Client: The target is methylated-DNA--protein-cysteine methyltransferase, a DNA repair protein from Enterobacterales. The site spans helices and neighbouring loops, and the binder is a nanobody.

The target sequence: MHYAHYHSPFGPLLLVADAVGLRQLWLPNELISRVIPSSWRLDEAYPLLSRTRSLLDAYFAGQRPDWRALPLAPQGTPFQQQVWQQLCTLPYGESSHYAALAEQLGNPRAVRAVGGAVGRNPIAILIPCHRILGKAGNLTGYSGGLAIKQALLDLEGIPYRA

The starting nanobody: ELQLVESGGGLVQAGGSLTVSCAASGRTFSRYNMAWSRQAPGKERELVAGIISIGATTYADTVKGRFTISRDNAKNTLYLQMNSLKPEDTAMYYCAATKILNLDRLDYAEYWGQGTQVTVSG

How do they meet?

Consultant: All structures and binding effects here are computed predictions, not measurements. Numbering is sequential along each chain, with no antibody scheme. The nanobody's CDR1 reaches target Asp154 and Tyr160, and its CDR2 touches target Pro9, Phe10 and Ala147. CDR3 lies across a largely nonpolar patch around target Phe60, Ala61 and Leu155. Each variant is compared with the parent, meaning the best design so far.

Client: Binder Ile100, in CDR3, rests on target Ala61. Suppose someone swaps in I100E. Is that an upgrade for binding?

Consultant: No, a predicted downgrade. The variant has no reliable modelled pose, perhaps because a charged glutamate is costly to bury against a nonpolar surface.

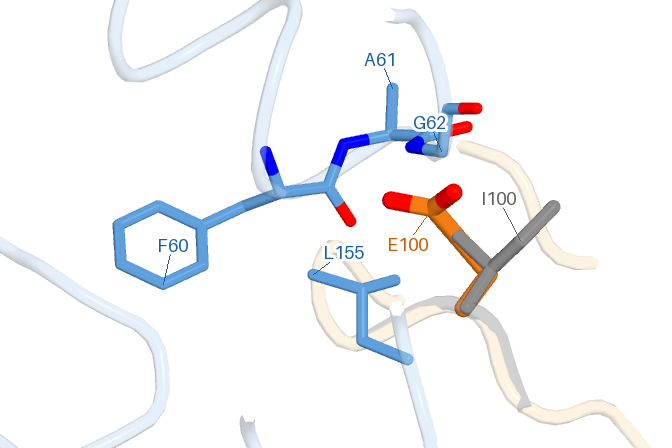
I100E overlaid on the parent's pose near target Phe60, Ala61 and Leu155, with the old side chain gray, the new one orange and target residues blue. Here and below, any dashes link polar atoms that lie close in one sampled model; only those that persist from model to model count as bonds in the text.

Client: Binder Asn102 touches target Phe60, and their backbones share a hydrogen bond. What does N102R do to binding?

Consultant: It strengthens predicted binding, so this variant becomes the parent. Arginine keeps those contacts, adds target Ala61 and forms a salt bridge with target Asp57. Its length and positive charge probably both help. Binder Ile52 also gains contact with target Phe10.

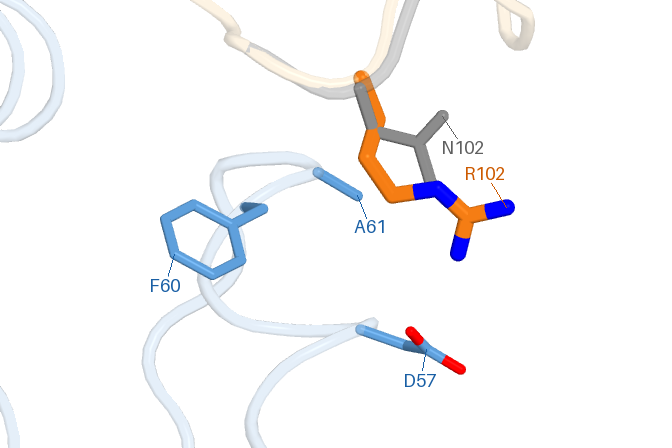
N102R with target Asp57, Phe60 and Ala61.

Client: Back at binder Ile100, on target Ala61, does I100V strengthen or weaken the complex?

Consultant: Neither, in the prediction, and the parent stays. Valine still touches Ala61, suggesting that isoleucine's extra carbon adds little.

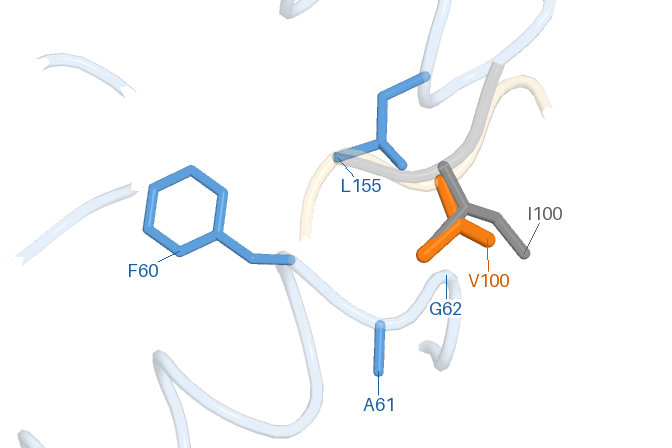
I100V with target Phe60, Ala61 and Leu155.

Client: Binder Ala56, in CDR2, only grazes target Pro9. Binder Ile100 touches target Ala61, while binder Asp107 has no lasting contact. With A56Y, I100V and D107E together, would you call the result a stronger or weaker binder?

Consultant: Stronger, as modelled, and all three carry forward. Tyr56 lies against target Phe10, Val100 touches target Ala61 and Leu155, and Glu107 remains without a steady partner. Binder Ile54 gains target Ala151, binder Tyr108 gains target Ala61, and binder Arg102 hydrogen-bonds to the backbone of target Asp57. Binder Arg31 and Lys99 lose packing against target Asp154. The new aromatic contact is a plausible cause, since I100V alone changes little, but no replacement can take sole credit.

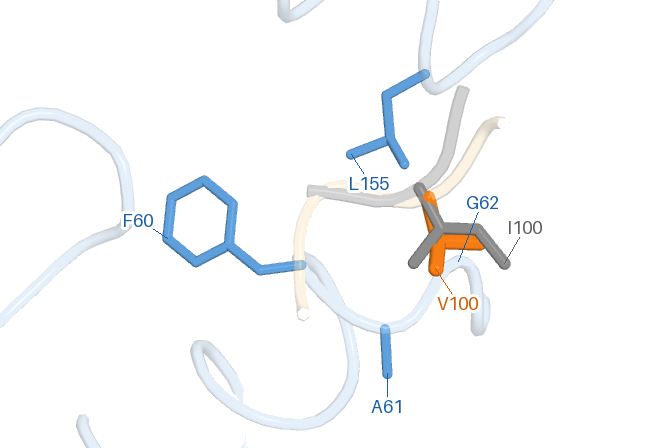
I100V, one of this variant's replacements, with target Ala61, Gly62 and Leu155.

Client: Binder Val100 now touches target Ala61 and Leu155. Does the V100M variant outperform the parent at binding?

Consultant: No, it is predicted to underperform. Methionine keeps only Ala61. Binder Tyr108 loses that same alanine and binder Arg102 loses its bond to the target Asp57 backbone, though binder Arg31 regains packing with target Asp154. A compact, beta-branched residue may hold this loop better.

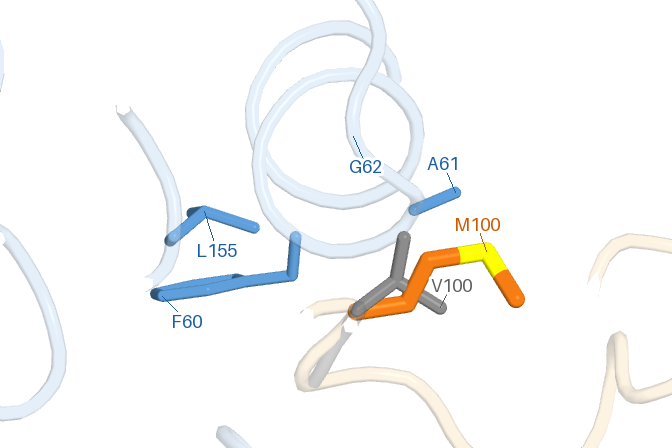
V100M with target Phe60, Ala61 and Leu155.

Client: Binder Ile54, in CDR2, nestles among target Phe10, Ala147, Ile148 and Ala151. Would swapping in I54M be an upgrade?

Consultant: No, a computed downgrade. Methionine loses Ala151, and binder Arg102 again loses its bond to the target Asp57 backbone. Binder Tyr56 gains a hydrogen bond to the target Phe10 backbone, and binder Lys99 a salt bridge with target Asp154, but these apparently cannot offset a looser fit.

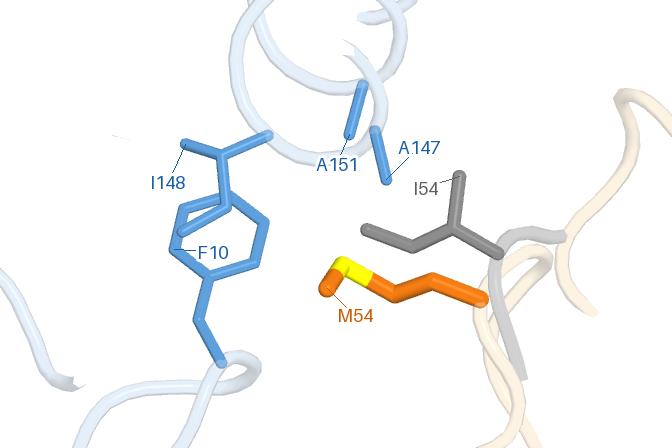
I54M with target Phe10, Ala147, Ile148 and Ala151.

Client: Binder Tyr56 leans on target Phe10. What does Y56L do to binding?

Consultant: It weakens predicted binding. Leucine still reaches Phe10, and binder Arg31 regains packing with target Asp154. A flat ring may simply cover the phenylalanine better than an aliphatic chain does.

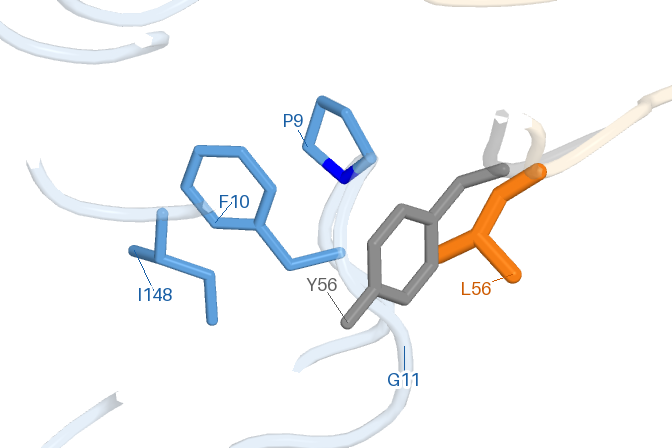
Y56L with target Pro9, Phe10 and Gly11.

Client: Binder Leu101, in CDR3, sits among target Pro9, Phe10, Phe60 and Leu155, with a backbone hydrogen bond to Phe60. Does L101F strengthen or weaken the complex?

Consultant: It weakens the modelled complex greatly, leaving no dependable pose. Phenylalanine is hydrophobic too, so its bulk or shape is the likely problem.

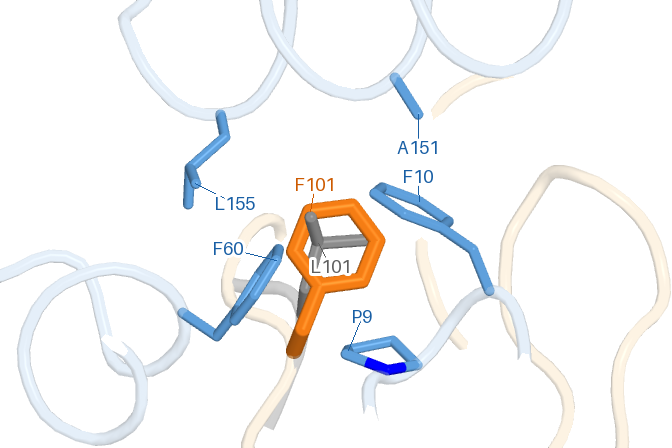
L101F with target Pro9, Phe10, Phe60 and Leu155.

Client: If Y56M replaces the binder tyrosine that touches target Phe10, is the result a stronger or weaker binder?

Consultant: Much weaker, by prediction. Methionine still touches Phe10, so the contacts do not explain the size of the drop. A flexible chain may be a poor substitute for a rigid ring.

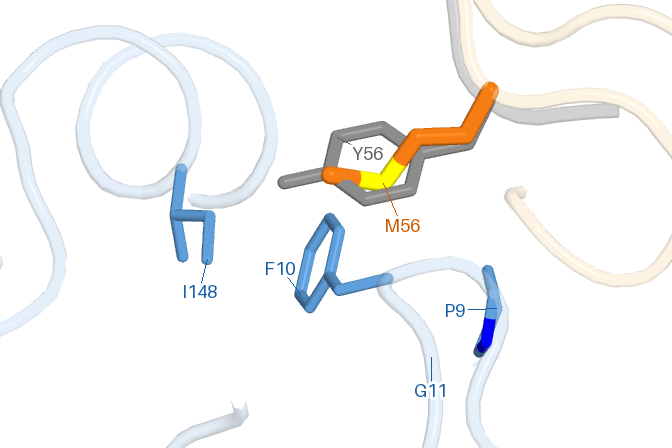
Y56M with target Pro9, Phe10 and Ile148.

Client: Binder Arg102 lies along target Asp57, Phe60 and Ala61, with its salt bridge and hydrogen bonds. Does the R102G variant outperform the parent?

Consultant: No, it is expected to underperform badly. Only the backbone bond to Phe60 survives at this position, although binder Leu101 gains target Ala151. Losing the charge pair and side-chain packing probably accounts for it, and glycine may also loosen the loop.

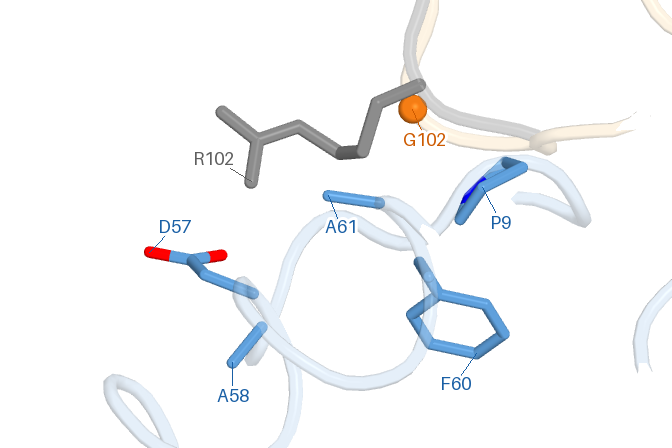
R102G with target Asp57, Phe60 and Ala61.

Client: Binder Tyr56 touches target Phe10, binder Leu101 fills the space beside target Phe60, and binder Arg102 pairs with target Asp57. Suppose someone swaps in Y56T, L101Y and R102H. Is that an upgrade?

Consultant: No, a large predicted downgrade, with no trustworthy pose. Threonine removes a ring, tyrosine adds bulk, and histidine is shorter than arginine and mostly uncharged. Any of these could contribute.

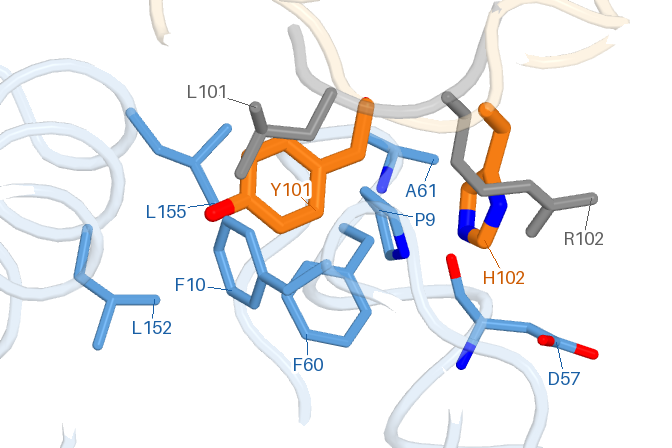
L101Y and R102H overlaid on the parent's pose near target Phe10, Asp57, Phe60 and Leu155.

Client: What does L101V do to binding, given the binder leucine's contacts with target Pro9, Phe10, Phe60 and Leu155?

Consultant: It sharply weakens computed binding, and the pose becomes uncertain. Valine is probably too short to span those residues. Together with L101F, this suggests a pocket that selects for size and shape.

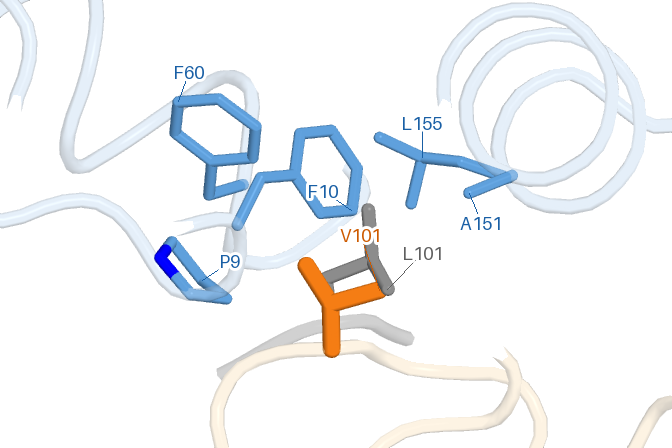
L101V with target Pro9, Phe10, Phe60 and Leu155.

Client: Binder Ile54 contacts target Phe10 and the helix bearing Ala147, Ile148 and Ala151. Does I54D strengthen or weaken the complex?

Consultant: It weakens it severely in the prediction, with no reliable placement. Aspartate would likely have to shed water among nonpolar side chains that offer its charge no partner.

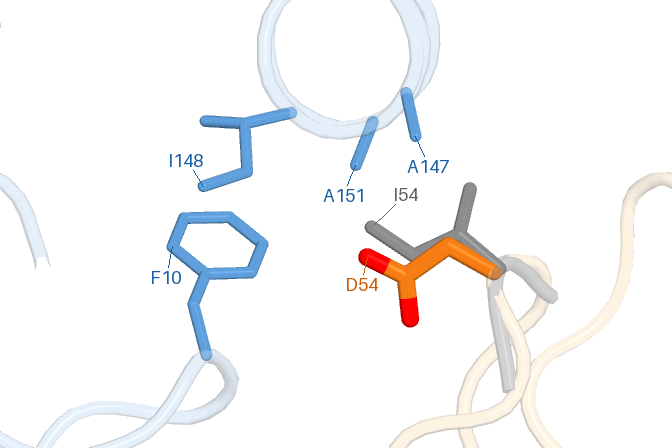
I54D overlaid on the parent's pose near target Phe10, Ala147, Ile148 and Ala151.

Client: Binder Tyr56 meets target Phe10, binder Arg102 pairs with target Asp57, and binder Leu103 has no steady contact. Would you call a variant with Y56I, R102N and L103I stronger or weaker?

Consultant: Far weaker, as computed, and its pose is unresolved. Giving up both the ring and the salt bridge is a plausible cause, though the effect of L103I cannot be separated out.

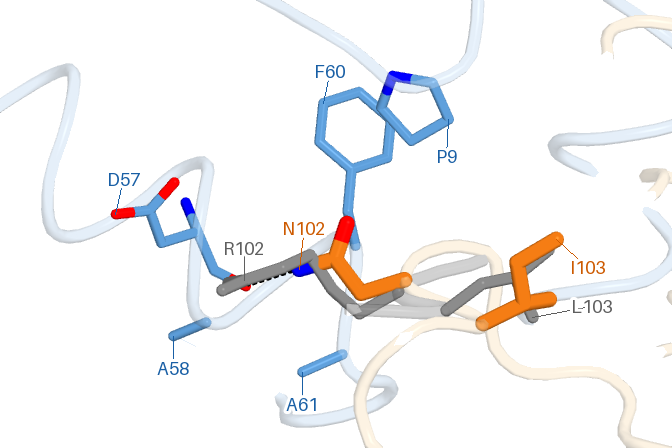
R102N and L103I with target Pro9, Asp57, Phe60 and Ala61.

Client: Binder Arg31, in CDR1, forms a salt bridge with target Asp154 and rests against target Tyr160. Does the R31T variant outperform the parent?

Consultant: No, its predicted binding is weaker. Threonine makes no lasting target contact, presumably because it lacks both the reach and the charge.

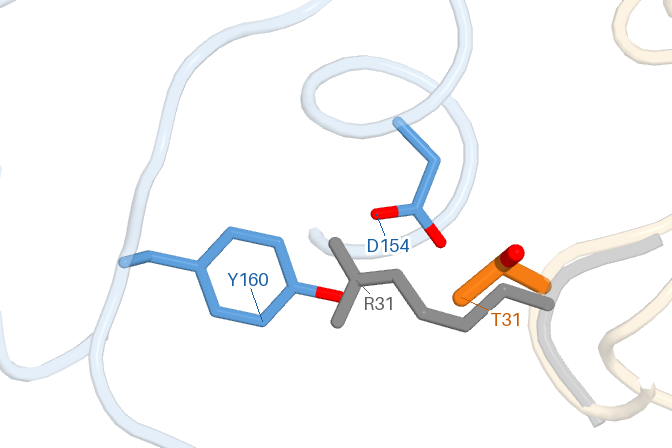
R31T with target Asp154 and Tyr160.

Client: Suppose I54L goes in where the binder isoleucine touches target Phe10, Ala147, Ile148 and Ala151. Is that an upgrade?

Consultant: No, a steep modelled downgrade, without a convincing pose. Leucine has the same atoms but branches farther from the backbone. Since methionine also falls short, isoleucine's shape seems to matter beyond its hydrophobicity.

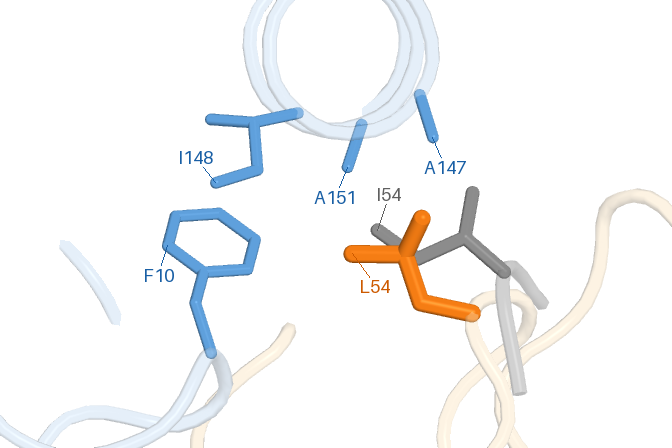
I54L with target Phe10, Ala147, Ile148 and Ala151.

Client: Binder Ala109, in CDR3, has no steady contact with the target. What does A109F do to binding?

Consultant: It greatly strengthens predicted binding, and this variant becomes the parent. Phenylalanine has no steady target contact either, while binder Leu101 gains target Ala151. The contacts do not explain so large a gain. The ring might brace CDR3 from within the nanobody, but that is conjecture.

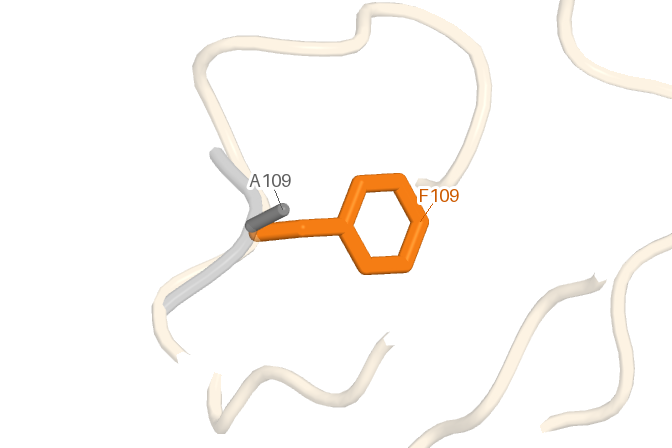
A109F, with no target residue near enough to be drawn.

Client: Binder Ile54 and Leu101 both touch target Phe10 and Ala151, among others, and binder Arg102 pairs with target Asp57. Do I54R, L101N and R102W together strengthen or weaken the complex?

Consultant: They weaken it greatly in the prediction, and no dependable pose emerges. Charged or polar groups replace two hydrophobic ones, and tryptophan cannot form the salt bridge. Each may hurt, but their shares are unknown.

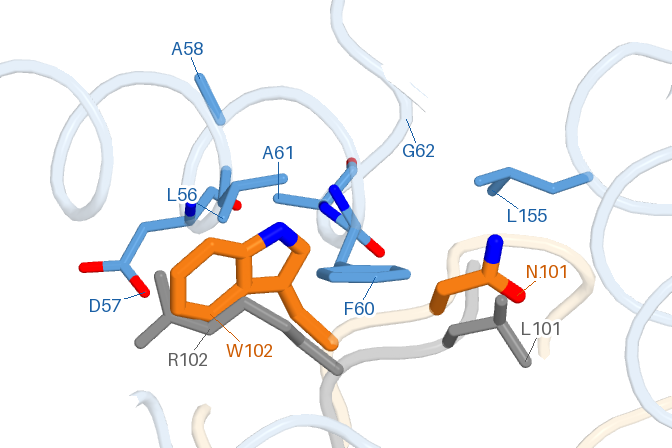
R102W and L101N overlaid on the parent's pose near target Asp57, Phe60, Ala61 and Leu155.

Client: Which design comes out best overall?

Consultant: The one carrying A56Y, I100V, N102R, D107E and A109F. It is predicted to bind far better than the start, and its interface is modelled with confidence.

Its sequence: ELQLVESGGGLVQAGGSLTVSCAASGRTFSRYNMAWSRQAPGKERELVAGIISIGYTTYADTVKGRFTISRDNAKNTLYLQMNSLKPEDTAMYYCAATKVLRLDRLEYFEYWGQGTQVTVSG

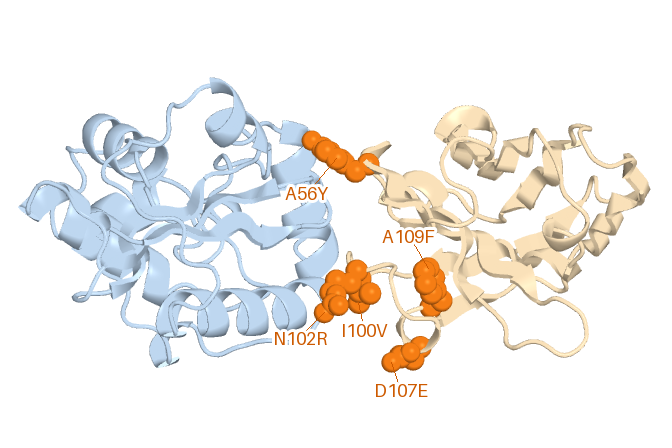
The whole final complex, with the target pale blue, the binder pale orange and side chains that differ from the start as orange spheres.

Client: What does this target want from a binder?

Consultant: The predictions favor a closely fitted hydrophobic centre flanked by positive charges. Binder Leu101 fills the space among target Pro9, Phe10, Phe60, Ala151 and Leu155, while binder Ile54 fits between target Phe10 and the helix bearing Ala147. Binder Ile52 and Tyr56 also cover Phe10, with tyrosine preferred over leucine or methionine at 56. The backbones of binder residues 101 and 102 hydrogen-bond to target Phe60.

At the edges, the predictions favor arginine at binder positions 102 and 31, paired with target Asp57 and Asp154 respectively. Binder position 100 suits valine or isoleucine against target Ala61, and phenylalanine is favored at binder position 109 despite having no steady target contact.

They argue against acidic side chains at binder positions 54 and 100, and against trading either arginine for a small neutral residue. Even conservative hydrophobic replacements at 54 and 101 lower predicted binding, so the centre of this site appears to need the matching shape as well as the matching chemistry.